# Mutating a minibinder against a DUF2164 domain-containing protein

Target, a DUF2164 domain-containing protein from Betaproteobacteria: MTIQLAPAAQEAAIASLQRYFRENAEEPLGHLGARALLDYLLAEIGPSIYNQAVAEVQARMQQLVLDLDIDLHAEEFSYWTQPKGRRGKKA

Starting binder, 69 residues: SRIEEMKSALRDLLSEMEEAAEEMKERIADAGGPDSVITIFYHAGVDDVLADYKAQVYAKLDELDELES

The two are predicted to dock like this:
Amino acid sequence: MTIQLAPAAQEAAIASLQRYFRENAEEPLGHLGARALLDYLLAEIGPSIYNQAVAEVQARMQQLVLDLDIDLHAEEFSYWTQPKGRRGKKA
Amino acid sequence: SRIEEMKSALRDLLSEMEEAAEEMKERIADAGGPDSVITIFYHAGVDDVLADYKAQVYAKLDELDELES
């Protein structure tokens, strides 16, 4: 899978790489070199970071959706096991 | 009504999803810096998944609107 960054994110990433080299390397990194390095990082390391984010967000979103689904479906199938007059929400 | 309760719950879910995603993005930006390439890659993943889940919730809201008509 190849990550495609929005144009603003691409420019931010290039600027970030150039800044890192200014502060941490003996040789500055030009814009063309930073773009080439970004292409390498997107291809080589990007998928691992992106997939980590995807997995973490999916787990969180799935929990939120599951909580909603349980509330709605439990009410349908729990009618005979819940007190009349007051239908329980999450306890 | 039942439909109104479901729509309210789905709108709350949208808000919760946006807040959770922002918290996750802020945590990474705080830890690695907002300019870091790692943060930028992570944010792209968060945005993509959030957009997918939001689209699913909006589709359900549309179904509920149709039932009211």
């Amino acid at each position: 899978m190849t990550i495609q960054l929005a144009p603003a994110a691409q420019e931010a990433a290039i600027a970030s790489l150039q800044r890192y080299f200014r502060e941490n390397a003996e040789e500055p990194l030009g814009h063309l070199g930073a773009r080439a390095l970004l292409d390498y990082l997107l291809a080589e390391i990007g998928p691992s970071i992106y997939n980590q984010a995807v997995a973490e967000v999916q787990a969180r979103m799935q929990q939120l959706v599951l909580d909603l689904d349980i509330d709605l479906h439990a009410e349908e199938f729990s009618y005979w096991t819940q007190p009349k007059g007051r239908r329980g929400k999450k306890a | 009504s039942r439909i109104e309760e479901m729509k309210s719950a789905l709108r709350d879910l949208l808000s919760e999803m946006e807040e959770a995603a922002e918290e996750m993005k802020e945590r990474i930006a705080d830890a690695g810096g907002p300019d870091s390439v790692i943060t930028i890659f992570y944010h792209a993943g968060v945005d993509d998944v959030l957009a997918d889940y939001k689209a699913q919730v909006y589709a359900k809201l549309d179904e509920l609107d149709e039932l009211e008509s």

The site is mostly helical and largely hydrophobic, with polar residues such as the target's Ser16, Tyr50 and Glu56 among the greasy side chains. The binder meets it with two helices and the loop between them. All structures and binding outcomes here are computed predictions, not measurements.

Mutations are always in the binder. Each mutant is built on and compared with the template, the best design so far, and is set aside unless stated otherwise.

## 1. Isoleucine 40 to serine, tyrosine 42 to isoleucine

In the binder's second helix, Ile40 rests on target Leu5, Ala12 and Ala13, while Tyr42 covers target Ala53 and hydrogen-bonds to Glu56. With both mutations, predicted affinity falls sharply. No reliable pose emerges. Small, polar serine plausibly leaves a hydrophobic patch uncovered, though either mutation could be responsible.

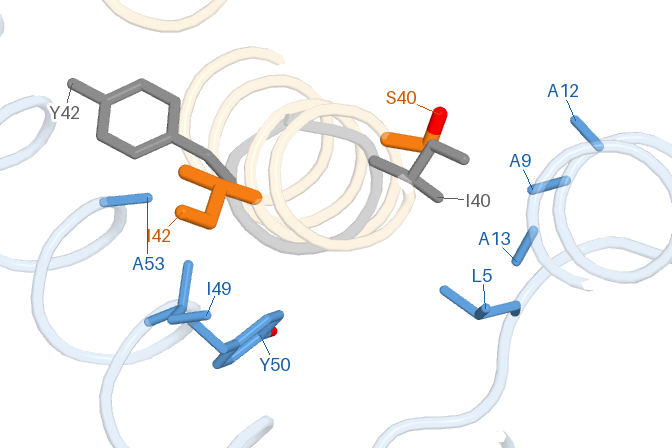
Ser40 and Ile42 on the template's pose near target Leu5, Ala13 and Ala53, with old side chains gray, new ones orange and target residues blue. These views use one predicted model apiece and draw its polar contacts as dashes; only those that persist from model to model count as bonds in the text.

## 2. Alanine 21 to aspartate

Ala21, in the first helix, only grazes target Met61. The mutant's modelled engagement likely remains steady. Aspartate makes no lasting contact and nearby packing reshuffles, suggesting that this position contributes little.

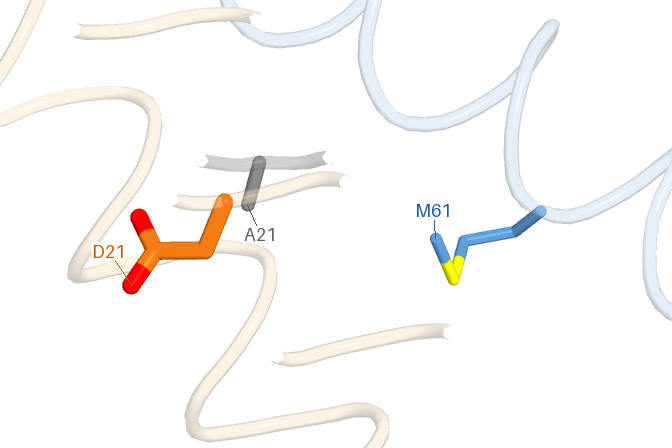
Alanine 21 to aspartate, beside target Met61.

## 3. Valine 37 to leucine

Val37, early in the second helix, sits against target Ala13 and Leu17. The mutation appears to have little effect on predicted binding. Leucine keeps both partners, so the patch seems to accept a slightly larger aliphatic group.

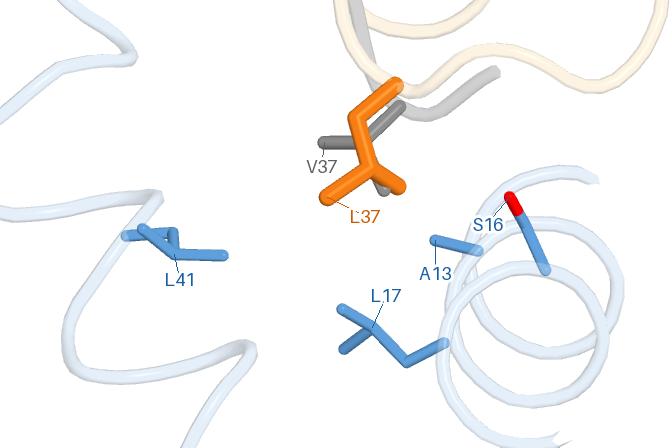
Valine 37 to leucine, with target Ala13 and Leu17.

## 4. Aspartate 35 to arginine

Asp35, in the loop, forms a backbone hydrogen bond with target Ser16. With arginine, predicted affinity stays about where it was. Arg35 finds no stable partner, while binder Leu13 picks up target Leu68. The loop bond seems dispensable in this template.

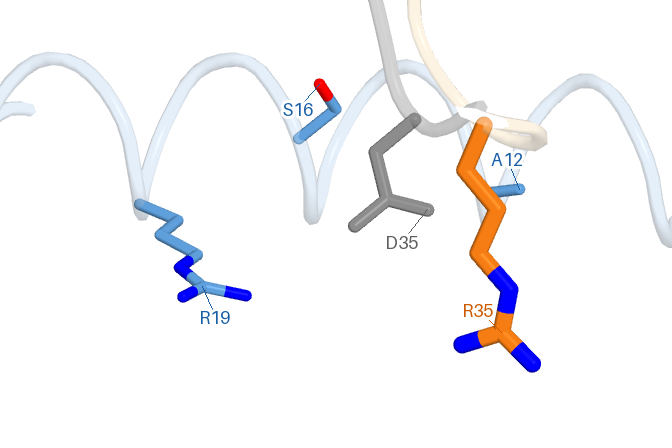
Aspartate 35 to arginine, near target Ser16 and Arg19.

## 5. Phenylalanine 41 to glutamate

Phe41, in the second helix, nestles among target Leu5, Leu38, Leu41, Leu42, Gly46 and Ile49. The mutant's modelled engagement likely remains steady. Glutamate touches target Ile3, Gly46 and Ile49 but leaves the leucines. A charge would normally be costly in such a pocket, and the contacts do not explain the tolerance.

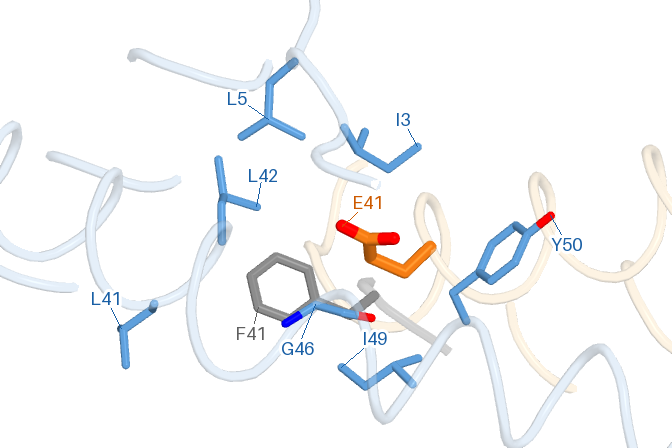
Phenylalanine 41 to glutamate, among target Ile3, Leu42, Gly46 and Ile49.

## 6. Valine 46 to phenylalanine, valine 49 to tyrosine

In the second helix, Val46 touches target Val57, and Val49 meets target Val54, Val57 and Gln58. The pair appears to impair predicted binding severely. The mutant has no dependable pose, perhaps because one or both rings crowd the closely packed helices.

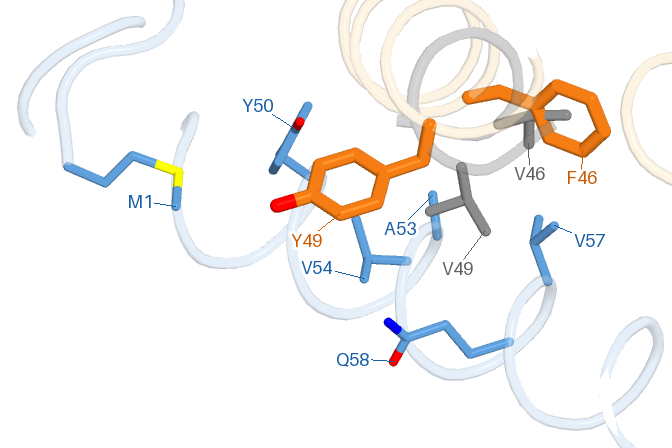
Phe46 and Tyr49 on the template's pose, near target Val54, Val57 and Gln58.

## 7. Arginine 27 to glutamate

Arg27, in the first helix, brushes target Glu56. With glutamate, predicted affinity stays about level. The new residue has no persistent contact, so this charge pairing probably matters little.

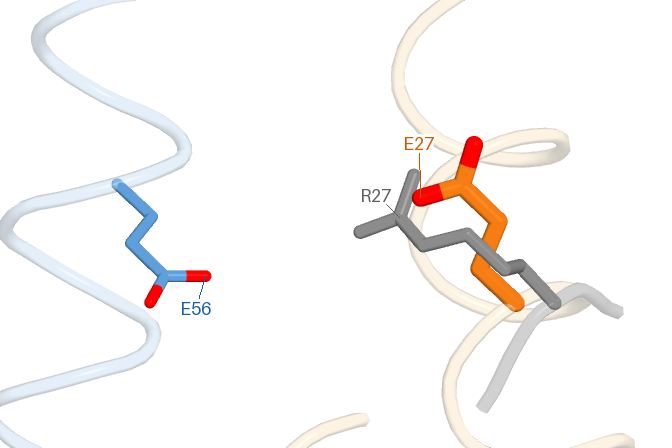
Arginine 27 to glutamate, near target Glu56.

## 8. Isoleucine 40 to phenylalanine, tyrosine 53 to glycine

Ile40 covers target Leu5, Ala12 and Ala13, and Tyr53, in the second helix, leans on target Met61. The mutant's modelled engagement likely fades. Phe40 reaches target Ile3 instead, and Gly53 holds nothing. Both original patches are vacated, and glycine may also loosen the helix.

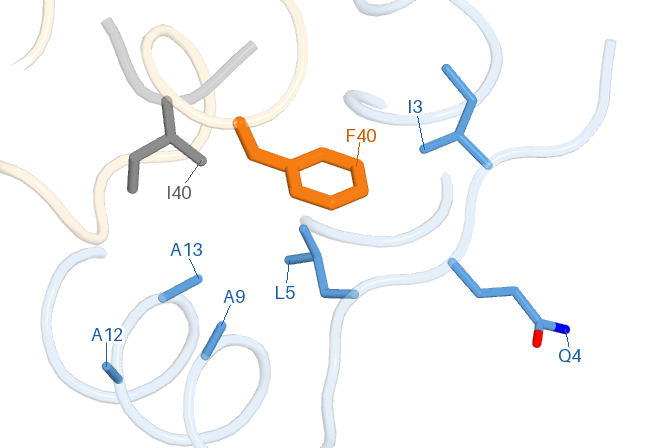
Isoleucine 40 to phenylalanine, with target Ile3, Leu5, Ala12 and Ala13.

## 9. Phenylalanine 41 to tryptophan, tyrosine 53 to leucine

Phe41 fills the target's leucine-lined pocket, and Tyr53 contacts target Met61. The mutations appear to impair predicted binding badly. No convincing pose results. Tryptophan may be too large, or leucine a poor substitute for the ring at 53.

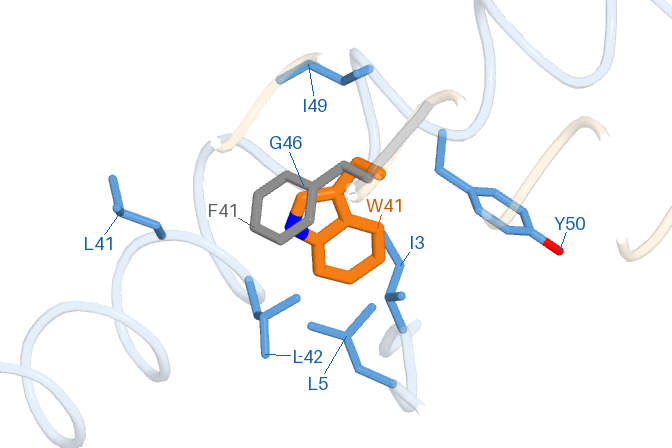
Phenylalanine 41 to tryptophan on the template's pose, among target Leu5, Leu42 and Ile49.

## 10. Leucine 10 to isoleucine, methionine 24 to tyrosine

In the first helix, Leu10 skims target Leu68, and Met24 lies across target Glu56, Val57 and Arg60. With both mutations, predicted affinity rises, and this mutant becomes the template. Both new residues keep the old partners, while binder Met17 stops packing on target Leu64 and binder Tyr42 on target Glu56. A rigid ring may cover this partly polar surface better than flexible methionine, but neither mutation is tested alone.

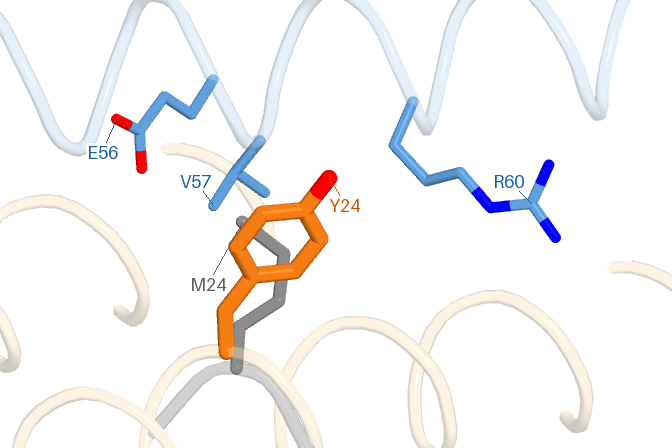
Methionine 24 to tyrosine, against target Glu56, Val57 and Arg60.

## 11. Valine 37 to tyrosine, isoleucine 40 to valine

Val37 and Ile40 together cover target Leu5, Ala12, Ala13 and Leu17. The mutant's modelled engagement likely fades. Tyr37 moves to target Leu5, Leu42 and Ile49, and Val40 keeps only Leu5. Binder Asp35 loses its bond to target Ser16 and the salt bridge it makes to target Arg19 in this template. The changed bulk seems to unseat this end of the helix.

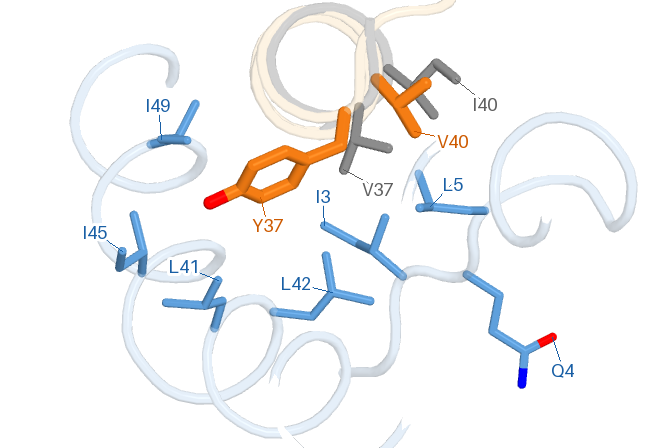
Tyr37 and Val40 near target Leu5, Leu42 and Ile49, with the template laid onto the mutant's pose.

## 12. Phenylalanine 41 to lysine, aspartate 48 to leucine

Phe41 occupies the pocket, while Asp48, further along the helix, packs against and hydrogen-bonds to target Tyr50. The pair appears to impair predicted binding greatly. No trustworthy pose is found. Since glutamate is tolerated at 41, the lost hydrogen bond is a suspect alongside lysine's positive charge.

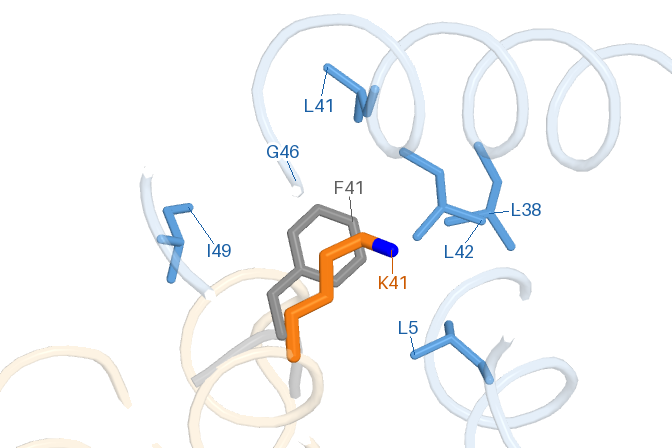
Phenylalanine 41 to lysine on the template's pose, among target Leu38, Leu41 and Leu42.

## 13. Leucine 13 to isoleucine, phenylalanine 41 to tyrosine

Leu13, in the first helix, contacts target Leu64 and Leu68, and Phe41 sits in the pocket. With these mutations, predicted affinity falls steeply. Ile13 retains only Leu68. Tyr41 leaves the leucines, keeps target Gly46 and Ile49, and reaches Met1 and Ile3, hydrogen-bonding to the Ile3 backbone. Binder Asp35 loses both links, so the new bond may accompany a poorer overall fit.

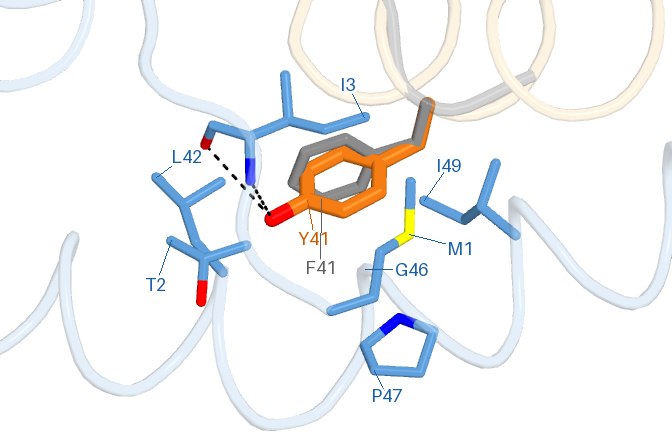
Phenylalanine 41 to tyrosine near target Met1, Ile3 and Ile49, with the template laid onto the mutant's pose.

## 14. Isoleucine 38 to proline, tyrosine 42 to tryptophan

Ile38, in the second helix, touches target Ile49, and Tyr42 meets target Ala53 and Glu56. The mutant's modelled engagement likely weakens. Pro38 keeps Ile49, and Trp42 spreads over target Ile49, Gln52 and Ala53 without the Glu56 bond. Binder Asp35 again detaches. Proline may distort the helix, or the larger ring may prop it away.

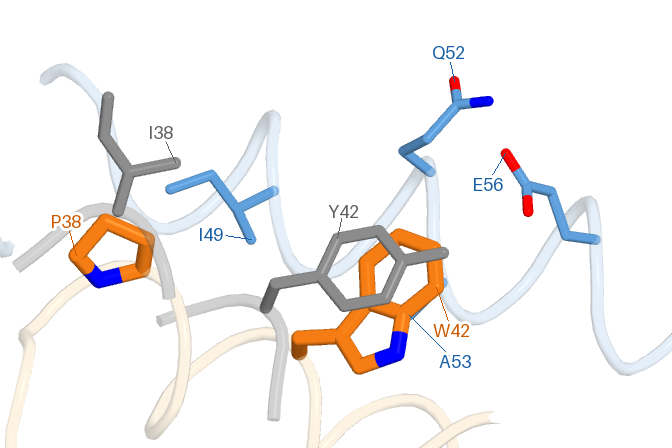
Isoleucine 38 to proline and tyrosine 42 to tryptophan, with target Ile49, Gln52 and Ala53.

## 15. Alanine 21 to threonine, aspartate 35 to arginine

Ala21 lightly contacts target Met61, and Asp35 links to target Ser16 and Arg19. The pair appears to impair predicted binding. Thr21 packs against Met61, but Arg35 is unpartnered, and binder Val37 leaves target Ala13 and Leu17. Arginine alone was neutral earlier, so either threonine is costly or the loop matters more in this template, with its salt bridge.

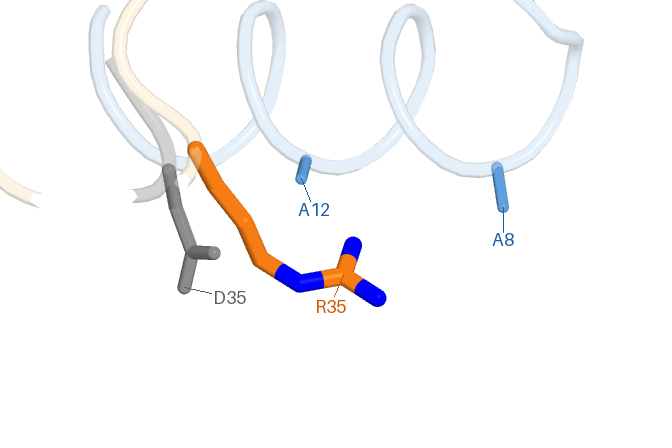
Aspartate 35 to arginine near target Ala8 and Ala12, with the template laid onto the mutant's pose.

## 16. Phenylalanine 41 to histidine, aspartate 48 to lysine

Phe41 holds the pocket and Asp48 bonds to target Tyr50. With both mutations, predicted affinity drops heavily. His41 touches target Ile3, Leu42, Gly46 and Ile49, while Lys48 rests on Tyr50 without the hydrogen bond. Binder Asp35 also loses its links. Weakening several anchors together may be the cause.

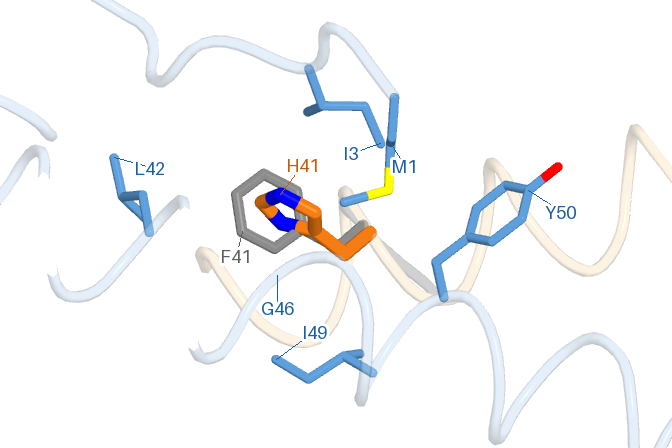
Phenylalanine 41 to histidine near target Ile3, Leu42 and Ile49, with the template laid onto the mutant's pose.

## 17. Tyrosine 42 to alanine

Tyr42 lies on target Ala53 and hydrogen-bonds to Glu56. The mutant's modelled engagement likely intensifies, and it becomes the template. Ala42 only grazes target Ile49 and Ala53. Binder Tyr24 trades target Arg60 for Ala53, and binder Leu13 gains target Val65. Removing one ring probably lets the other settle in.

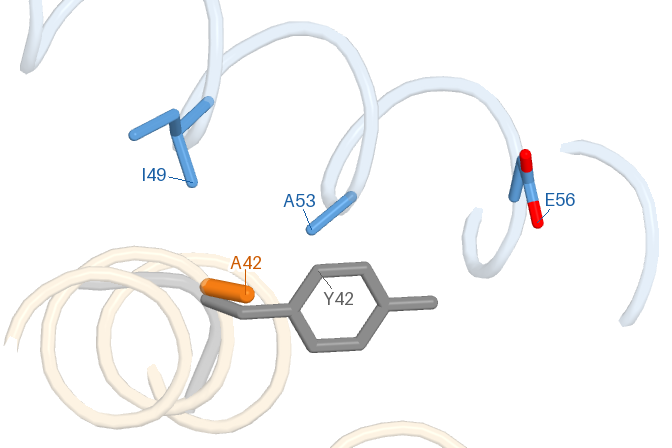
Tyrosine 42 to alanine, with target Ile49, Ala53 and Glu56.

## 18. Glutamate 16 to aspartate, isoleucine 40 to aspartate

Glu16, in the first helix, leans on target Leu64, and Ile40 covers target Ala12 and Ala13. The mutations appear to impair predicted binding severely. Asp16 keeps Leu64, but Asp40 has no stable contact, the pose shifts and binder Asp35 loses its links. A carboxylate facing the alanines is the likelier cause, though it is not isolated.

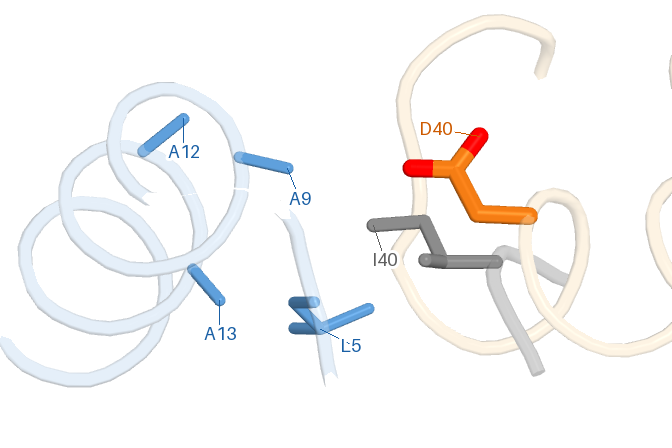
Isoleucine 40 to aspartate, near target Leu5, Ala12 and Ala13.

## The final design and what the target wants

The best design is mutant 17, which carries leucine 10 to isoleucine, methionine 24 to tyrosine and tyrosine 42 to alanine. It is predicted to bind far better than the start, with a confidently modelled interface.

Final binder: SRIEEMKSAIRDLLSEMEEAAEEYKERIADAGGPDSVITIFAHAGVDDVLADYKAQVYAKLDELDELES

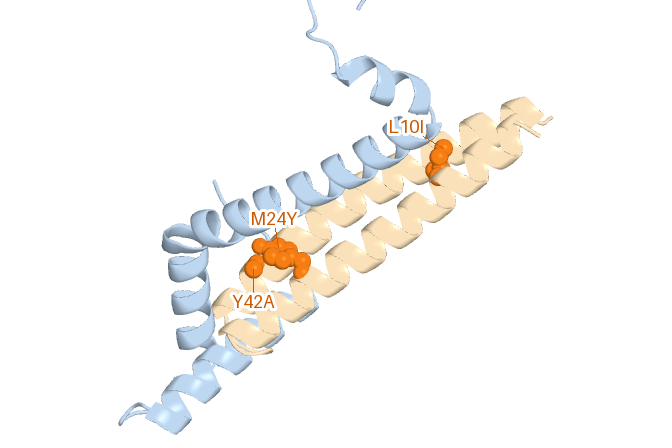
The final complex, with the target pale blue, the binder pale orange and the changed side chains as orange spheres.

The predictions favor a hydrophobic second helix, with a medium aliphatic residue at binder 37 for target Leu17, isoleucine at 40 for target Ala12 and Ala13, and valine at 49 for target Val54 and Val57. Phenylalanine at 41 fills the leucine pocket, although glutamate is tolerated. Elsewhere, binder Leu13 covers target Leu64, Val65 and Leu68, and binder Met17 and Tyr53 flank target Met61.

They also favor a small residue at binder 42 alongside tyrosine at 24, which ends up hydrogen-bonded to target Glu56. Binder aspartates 35 and 48 supply polar links to target Ser16, Arg19 and Tyr50. Binder positions 21 and 27 each accept an acidic residue.

The changes to avoid are replacing binder Ile40, Asp48 or Tyr53, and putting rings at 37, 46 or 49. Each of these warnings rests on double mutants, so the blame on any one position is uncertain.